Designing a minibinder for a Deinococcus monooxygenase

The target is an antibiotic biosynthesis monooxygenase from Deinococcus.

Target sequence: MVISLGYVTVPAEHHAQVSQMLSDLAARTRAEQGCLDYRVSHDLEVPGRFTLVETWNSVADMQTHLALPHIGPAVEALHALGARDLSVTAYEAGDPMTML

Starting binder sequence: SNEFDEEKAEELLEAFRSFVEDFKDSIDDDETRDAVIAGFLRWFKKRMPDYEGDLDEIAEAAEDILEEILD

The predicted pose of the binder on its target:
């Protein structure tokens, strides 16, 4: 299992557009092979910052996703809308444990 | 440029078409359309740094894709 944490910060004038783009990306990605979940949230403390929480069955499934044709154009569209501090970090994780 | 360069350029334009179809609800005003075109051209140049064809024609093709899908 892979857990991925992503971050991106955008100017205030582009919050609505980027929210829609990331919402659309999340919905499409959840239908892909090996995507267990894909969620986008606003940061409560940093204006314009989005957090992406992704769970993948394998690193290979995540790598296949990142190679899909729409990903490059989407990343560059985000940059053109003023995105900064774009990062995605993946971690190999063991089996889930229920804590609450 | 050669036939392989033009075939690859067409593949990148089809990737852009897929992106526009997938994200059409997000591309809802002129500023966003301009940003999407600029982002595509930056991406294109990264994928084809040695492209010797006419980039204005690539930009025009990308704009036509937006108009076809959004308008």
């Amino acid at each position: 299992m892979v857990i991925s944490l992503g971050y991106v910060t955008v100017p205030a004038e582009h919050h609505a557009q980027v929210s829609q783009m990331l919402s659309d990306l999340a919905a499409r990605t959840r239908a892909e092979q090996g995507c267990l979940d894909y969620r986008v949230s606003h940061d409560l403390e940093v204006p314009g910052r989005f957090t992406l929480v992704e769970t993948w069955n394998s690193v290979a499934d995540m790598q296949t996703h990142l190679a899909l044709p729409h990903i490059g154009p989407a990343v560059e569209a985000l940059h053109a809308l003023g995105a900064r501090d774009l990062s995605v970090t993946a971690y190999e994780a063991g089996d889930p444990m229920t804590m609450l | 440029s050669n036939e392989f360069d033009e075939e690859k350029a067409e593949e990148l334009l089809e990737a852009f078409r897929s992106f526009v179809e997938d994200f059409k609800d997000s591309i809802d005003d002129d500023e966003t359309r301009d940003a999407v075109i600029a982002g595509f051209l930056r991406w294109f140049k990264k994928r084809m740094p040695d492209y010797e064809g006419d980039l204005d024609e690539i930009a025009e093709a990308a704009e036509d894709i937006l108009e076809e899908i959004l308008d």

Every gain, loss or neutral effect described here, like every structure, is a computational estimate rather than a measurement.

Step 1. What does S26Q, in the binder's first helix, do to the starting design?

Prediction: The modelled interface deteriorates sharply. Binder S26 sits against target Q20 and M21, hydrogen bonding to their backbone and to target D24. With glutamine, the binder can no longer be placed reliably, perhaps because a longer side chain cannot fit so near the target helix. The starting design remains the incumbent, the best design so far and the basis for the next mutation.

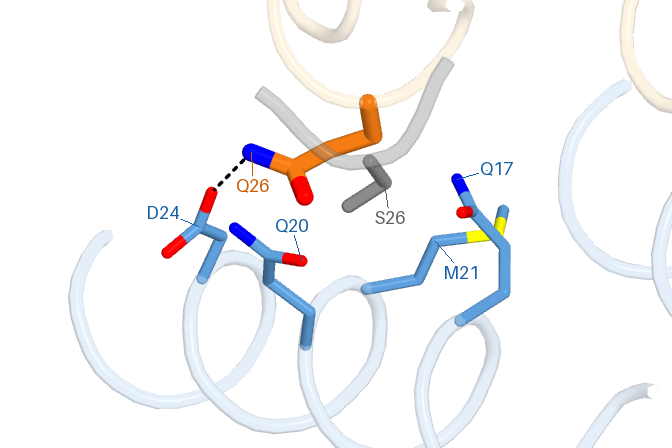
Binder S26Q near target Q17, Q20, M21 and D24, with the old side chain gray, the new one orange and target residues blue. Each close-up shows one of several predicted models, with close polar atoms joined by dashes; the discussion ignores those that don't recur across predictions.

Step 2. How does W43F, in the binder's second helix, fare?

Prediction: It is favored by the calculation and joins the incumbent. Phenylalanine covers target G72, P73 and E76 just as tryptophan does, and binder K46 now also rests against target E76. Glycine leaves a shallow spot on a helix that can accept an aromatic ring, and the smaller ring may settle there more easily.

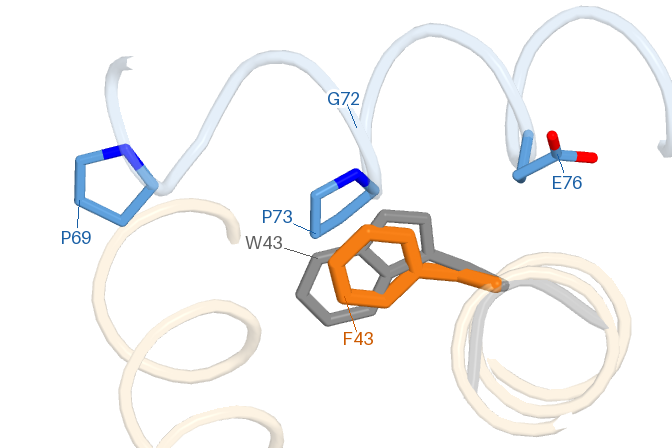
Binder W43F beside target P69, G72, P73 and E76.

Step 3. What follows from A35K, earlier in the same helix?

Prediction: The mutation is predicted to improve binding and is carried forward. Both alanine and lysine touch target A80 and L81. Elsewhere, binder D25 gains contact with target Q20, while binder F23 loses target D24. Lysine may lay its methylene groups along the nonpolar patch while leaving its charge in water.

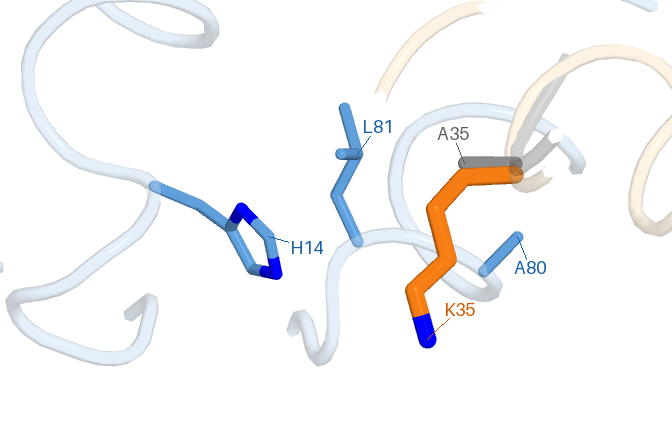
Binder A35K with target H14, A80 and L81.

Step 4. What happens when this position changes again, with K35V?

Prediction: The calculation strongly disfavors it, so lysine stays. Valine still meets target A80 and L81. Binder D25 loses target Q20, but binder F23 regains target D24, and hydrogen bonds form from binder S26 to target D24 and from binder T32 to target Q17. These contacts do not explain so large a setback. One possibility is that valine, branched next to the backbone, suits the helix poorly.

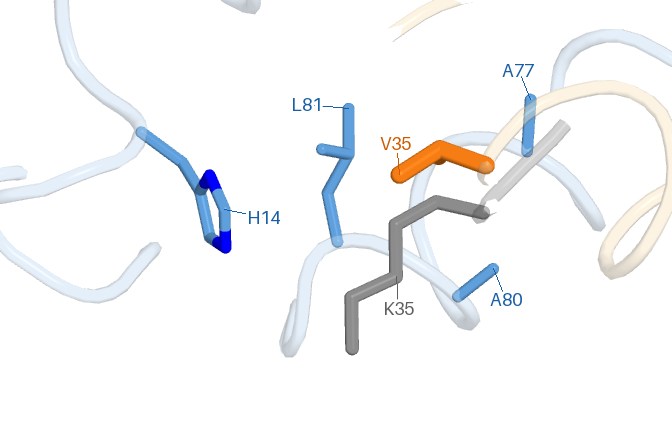
Binder K35V with target H14, A77, A80 and L81.

Step 5. How does K35L compare with the incumbent?

Prediction: The modelled interface is essentially unchanged, and the incumbent keeps K35. Leucine lies against target A80 and L81 as lysine does. This suggests that the charge is dispensable and that a fairly long side chain comfortable in a helix is enough.

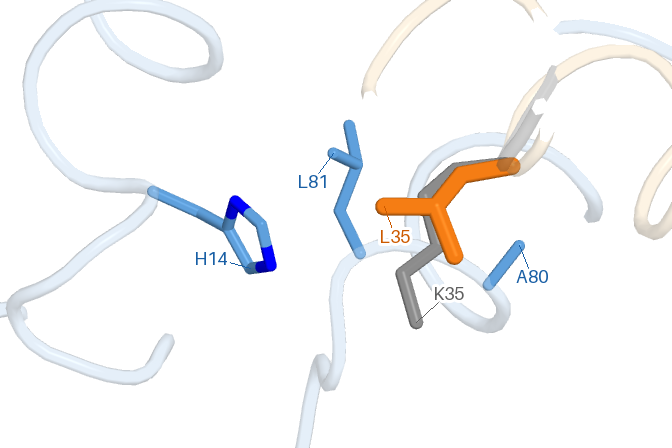
Binder K35L beside target H14, A80 and L81.

Step 6. Back in the first helix, what is the effect of S26K?

Prediction: It is predicted to impair binding severely and is dropped. In the incumbent, S26 nestles against target Q20 and M21, whereas the lysine variant yields no dependable arrangement of the complex. Neutral glutamine and charged lysine fare alike, which points to size as the likely problem.

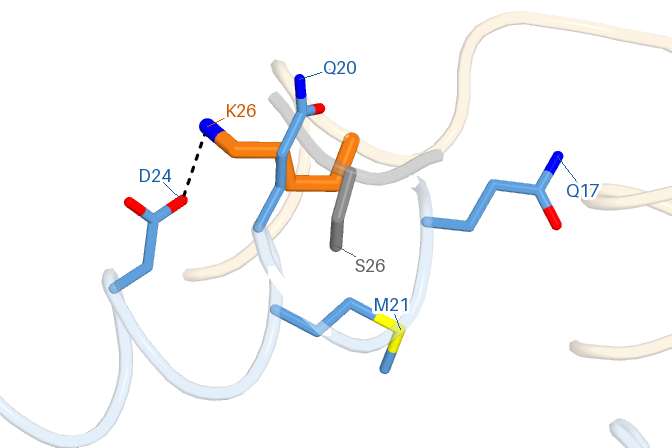
Binder S26K near target Q17, Q20, M21 and D24.

Step 7. What does D22L do, one turn earlier in that helix?

Prediction: The modelled interface improves, and the incumbent now carries D22L/A35K/W43F. Binder D22 touches target R28 and forms a salt bridge with it. Leucine gives up that bridge but stays against R28 and also reaches target H70. Binder S26 regains a hydrogen bond to the backbone of target M21, while binder F23 loses target H70. Exposed salt bridges compete with water, so nonpolar contact with the arginine stem and histidine ring may be worth more here.

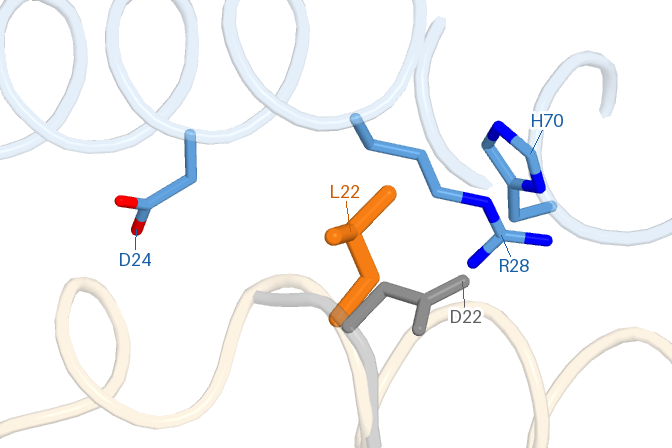
Binder D22L with target D24, R28 and H70.

Step 8. What comes of F4E, near the binder's N terminus?

Prediction: The calculation shows no real preference, and the incumbent stands. Neither phenylalanine nor glutamate makes lasting contact with the target, which probably explains why such a large chemical change matters so little. Binder L22 picks up target D24 without evident benefit.

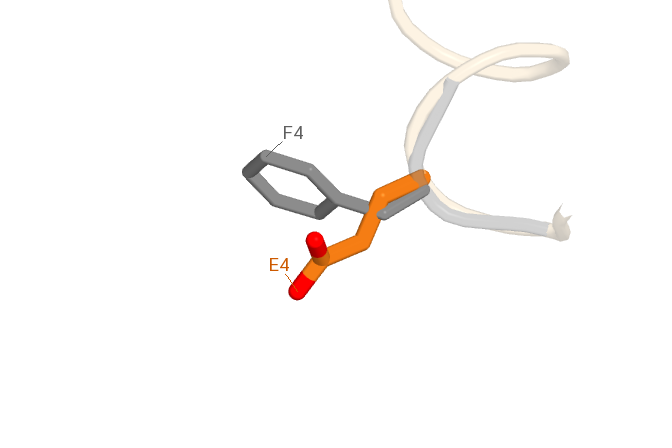
Binder F4E, with no target residue close enough to be drawn.

Step 9. How does the design respond to F16L in the first helix?

Prediction: The modelled interface deteriorates greatly, so F16 is retained. Both side chains only graze target P73. Binder F19 gains target M21, and binder S26 loses its hydrogen bond to that residue's backbone. Direct contact at position 16 does not account for the result. The phenylalanine may instead brace the binder's own core and hold the interface helices in place.

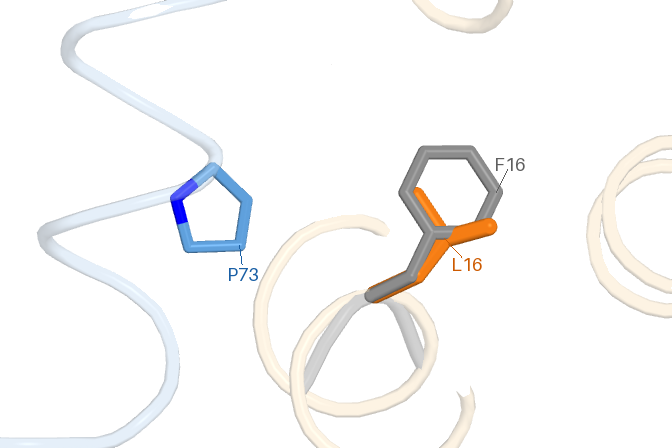
Binder F16L near target P73.

Step 10. What about F19M, a turn further along?

Prediction: Predicted binding stays about level, and the mutation is not adopted. Methionine keeps the ring's contacts with target H70, P73, A74 and A77. Binder L22 gains target D24 and L25, and the backbone of binder S26 hydrogen bonds to target Q17. Meanwhile, binder F23 loses target L25, and binder D25 and S26 lose target Q20. A flexible nonpolar chain seems able to replace the ring, with the surrounding changes perhaps cancelling out.

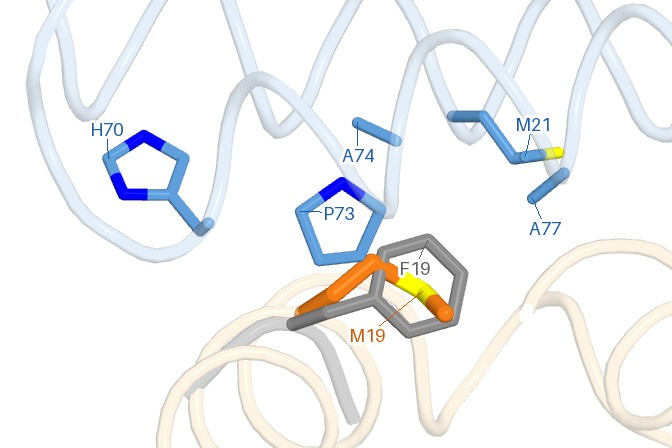
Binder F19M among target M21, H70, P73, A74 and A77.

Step 11. What is the result of A15S, also in the first helix?

Prediction: The computed effect is neutral, leaving A15 in the incumbent. Alanine and serine both rest on P69, in a target loop, and binder S18 now touches that proline too. The position appears to accept a small side chain with or without a hydroxyl group.

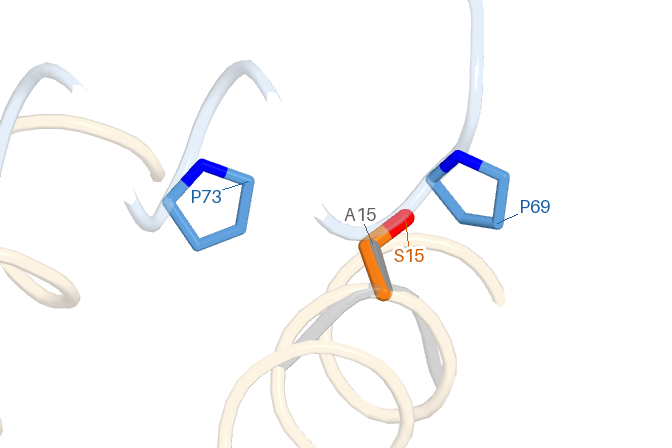
Binder A15S beside target P69 and P73.

Step 12. In the second helix, what does K46N change?

Prediction: The modelled interface holds about steady, and K46 stays. Lysine lies against target E76 and forms a salt bridge with it, while the shorter, neutral asparagine only brushes it. The bridge seems to add little, possibly because it is exposed to water or because binder R42 also pairs with target E76.

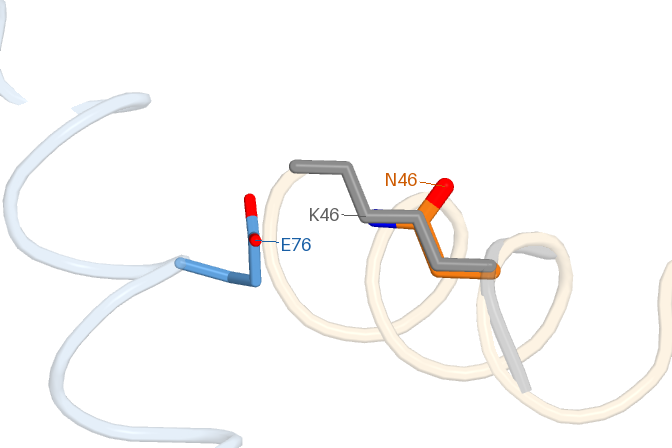
Binder K46N next to target E76.

Step 13. How does K35L fare now that the binder carries L22?

Prediction: It is again neither favored nor disfavored, and the incumbent is unchanged. Lysine touches target A80 and L81, while leucine this time reaches only A80. A similar outcome in both backgrounds strengthens the inference that binder position 35 needs no positive charge.

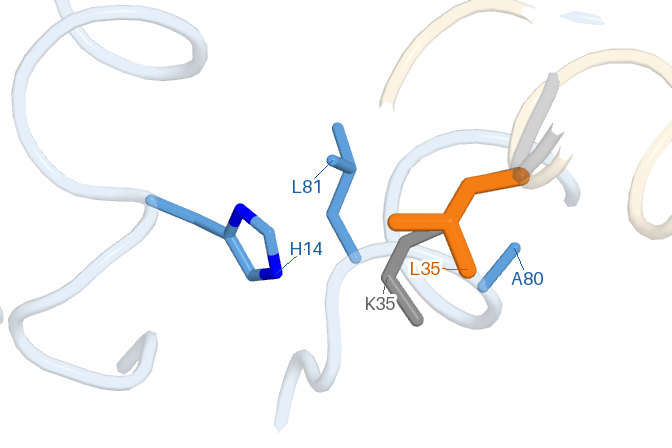
Binder K35L shown with target H14, A80 and L81.

Step 14. What happens with L22I in the first helix?

Prediction: Little change in binding is expected, so L22 remains. Isoleucine keeps the contacts with target R28 and H70. Binder F19 gains target M21 and binder F23 gains target H70, while binder S26 loses its hydrogen bond to the target M21 backbone. Nonpolar bulk appears to matter more here than where the side chain branches.

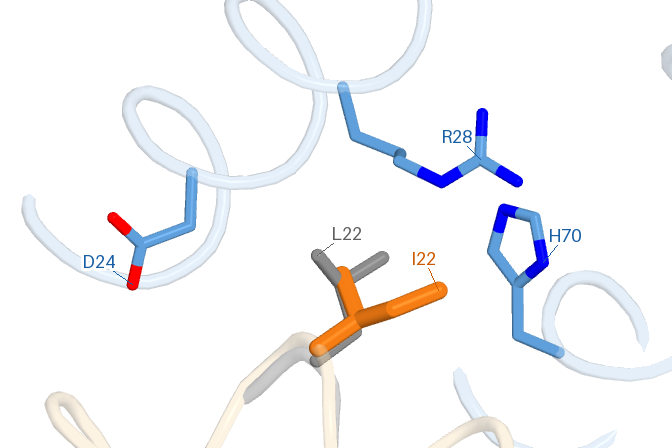
Binder L22I near target D24, R28 and H70.

Step 15. What is the effect of G39H, midway along the second helix?

Prediction: It is heavily disfavored by the calculation, and glycine is kept. Binder G39 makes only faint contact with target E76, A77 and A80. Histidine presses against target A80, and binder L22 gains target L25, but binder F19, D25 and S26 lose target H70, Q20 and M21, respectively. Glycine may let the helices approach closely, so that a ring here acts as a wedge and disturbs distant contacts.

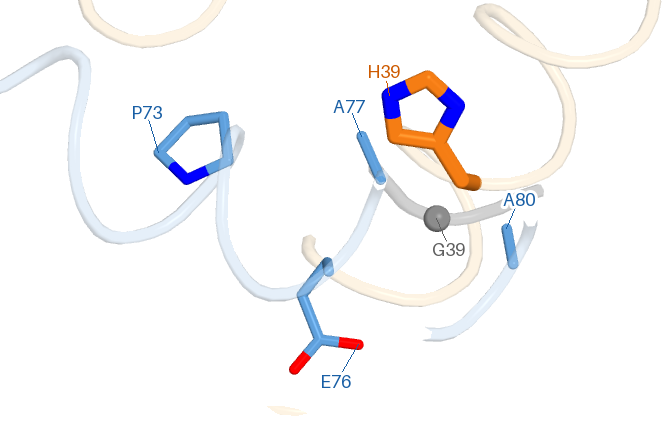
Binder G39H facing target P73, E76, A77 and A80.

Step 16. How does F23Y, in the first helix, compare?

Prediction: The mutation is predicted to impair binding and is set aside. Both rings contact target M21, L25 and A74, and binder F19 gains target M21, so lost contact is not the evident cause. Tyrosine's hydroxyl may be costly to bury among these nonpolar side chains without a hydrogen bond partner.

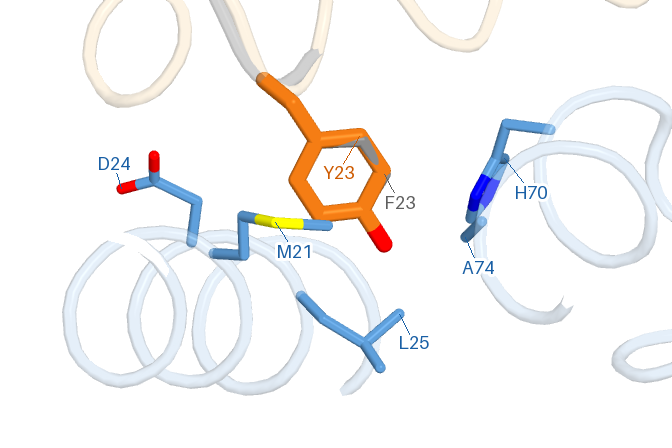
Binder F23Y among target M21, D24, L25, H70 and A74.

The best design overall is D22L/A35K/W43F, which the calculation strongly favors over the start and models with a confident interface.

Final binder sequence: SNEFDEEKAEELLEAFRSFVELFKDSIDDDETRDKVIAGFLRFFKKRMPDYEGDLDEIAEAAEDILEEILD

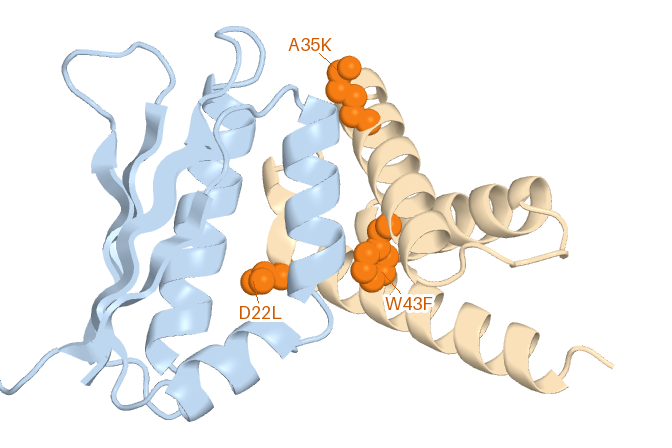
The whole final complex, with the target pale blue, the binder pale orange and side chains that differ from the start as orange spheres.

Against this target, the predictions favor a binder with a largely nonpolar face spread across two helices. On the first, binder F23 meets target M21, L25 and A74, and phenylalanine or methionine at position 19 covers target H70, P73, A74 and A77. Position 22 does better with leucine, or about equally isoleucine, against target R28 and H70 than with a salt-bridging aspartate. Alanine or serine at position 15 suits target P69.

On the second helix, the predictions prefer phenylalanine to tryptophan at position 43, over target G72, P73 and E76, and lysine or leucine at position 35, beside target A80 and L81. Binder R42 and K46 both pair with target E76, although the K46 bridge appears optional and R42 is untested.

The calculation disfavors long side chains in place of binder S26, histidine in place of G39, valine at position 35, tyrosine at 23 and leucine in place of F16. Taken together, the predictions favor fitted nonpolar side chains on the target's nonpolar patches, small residues where the proteins seem to come closest, and an aromatic ring at binder position 16, even though it scarcely meets the target.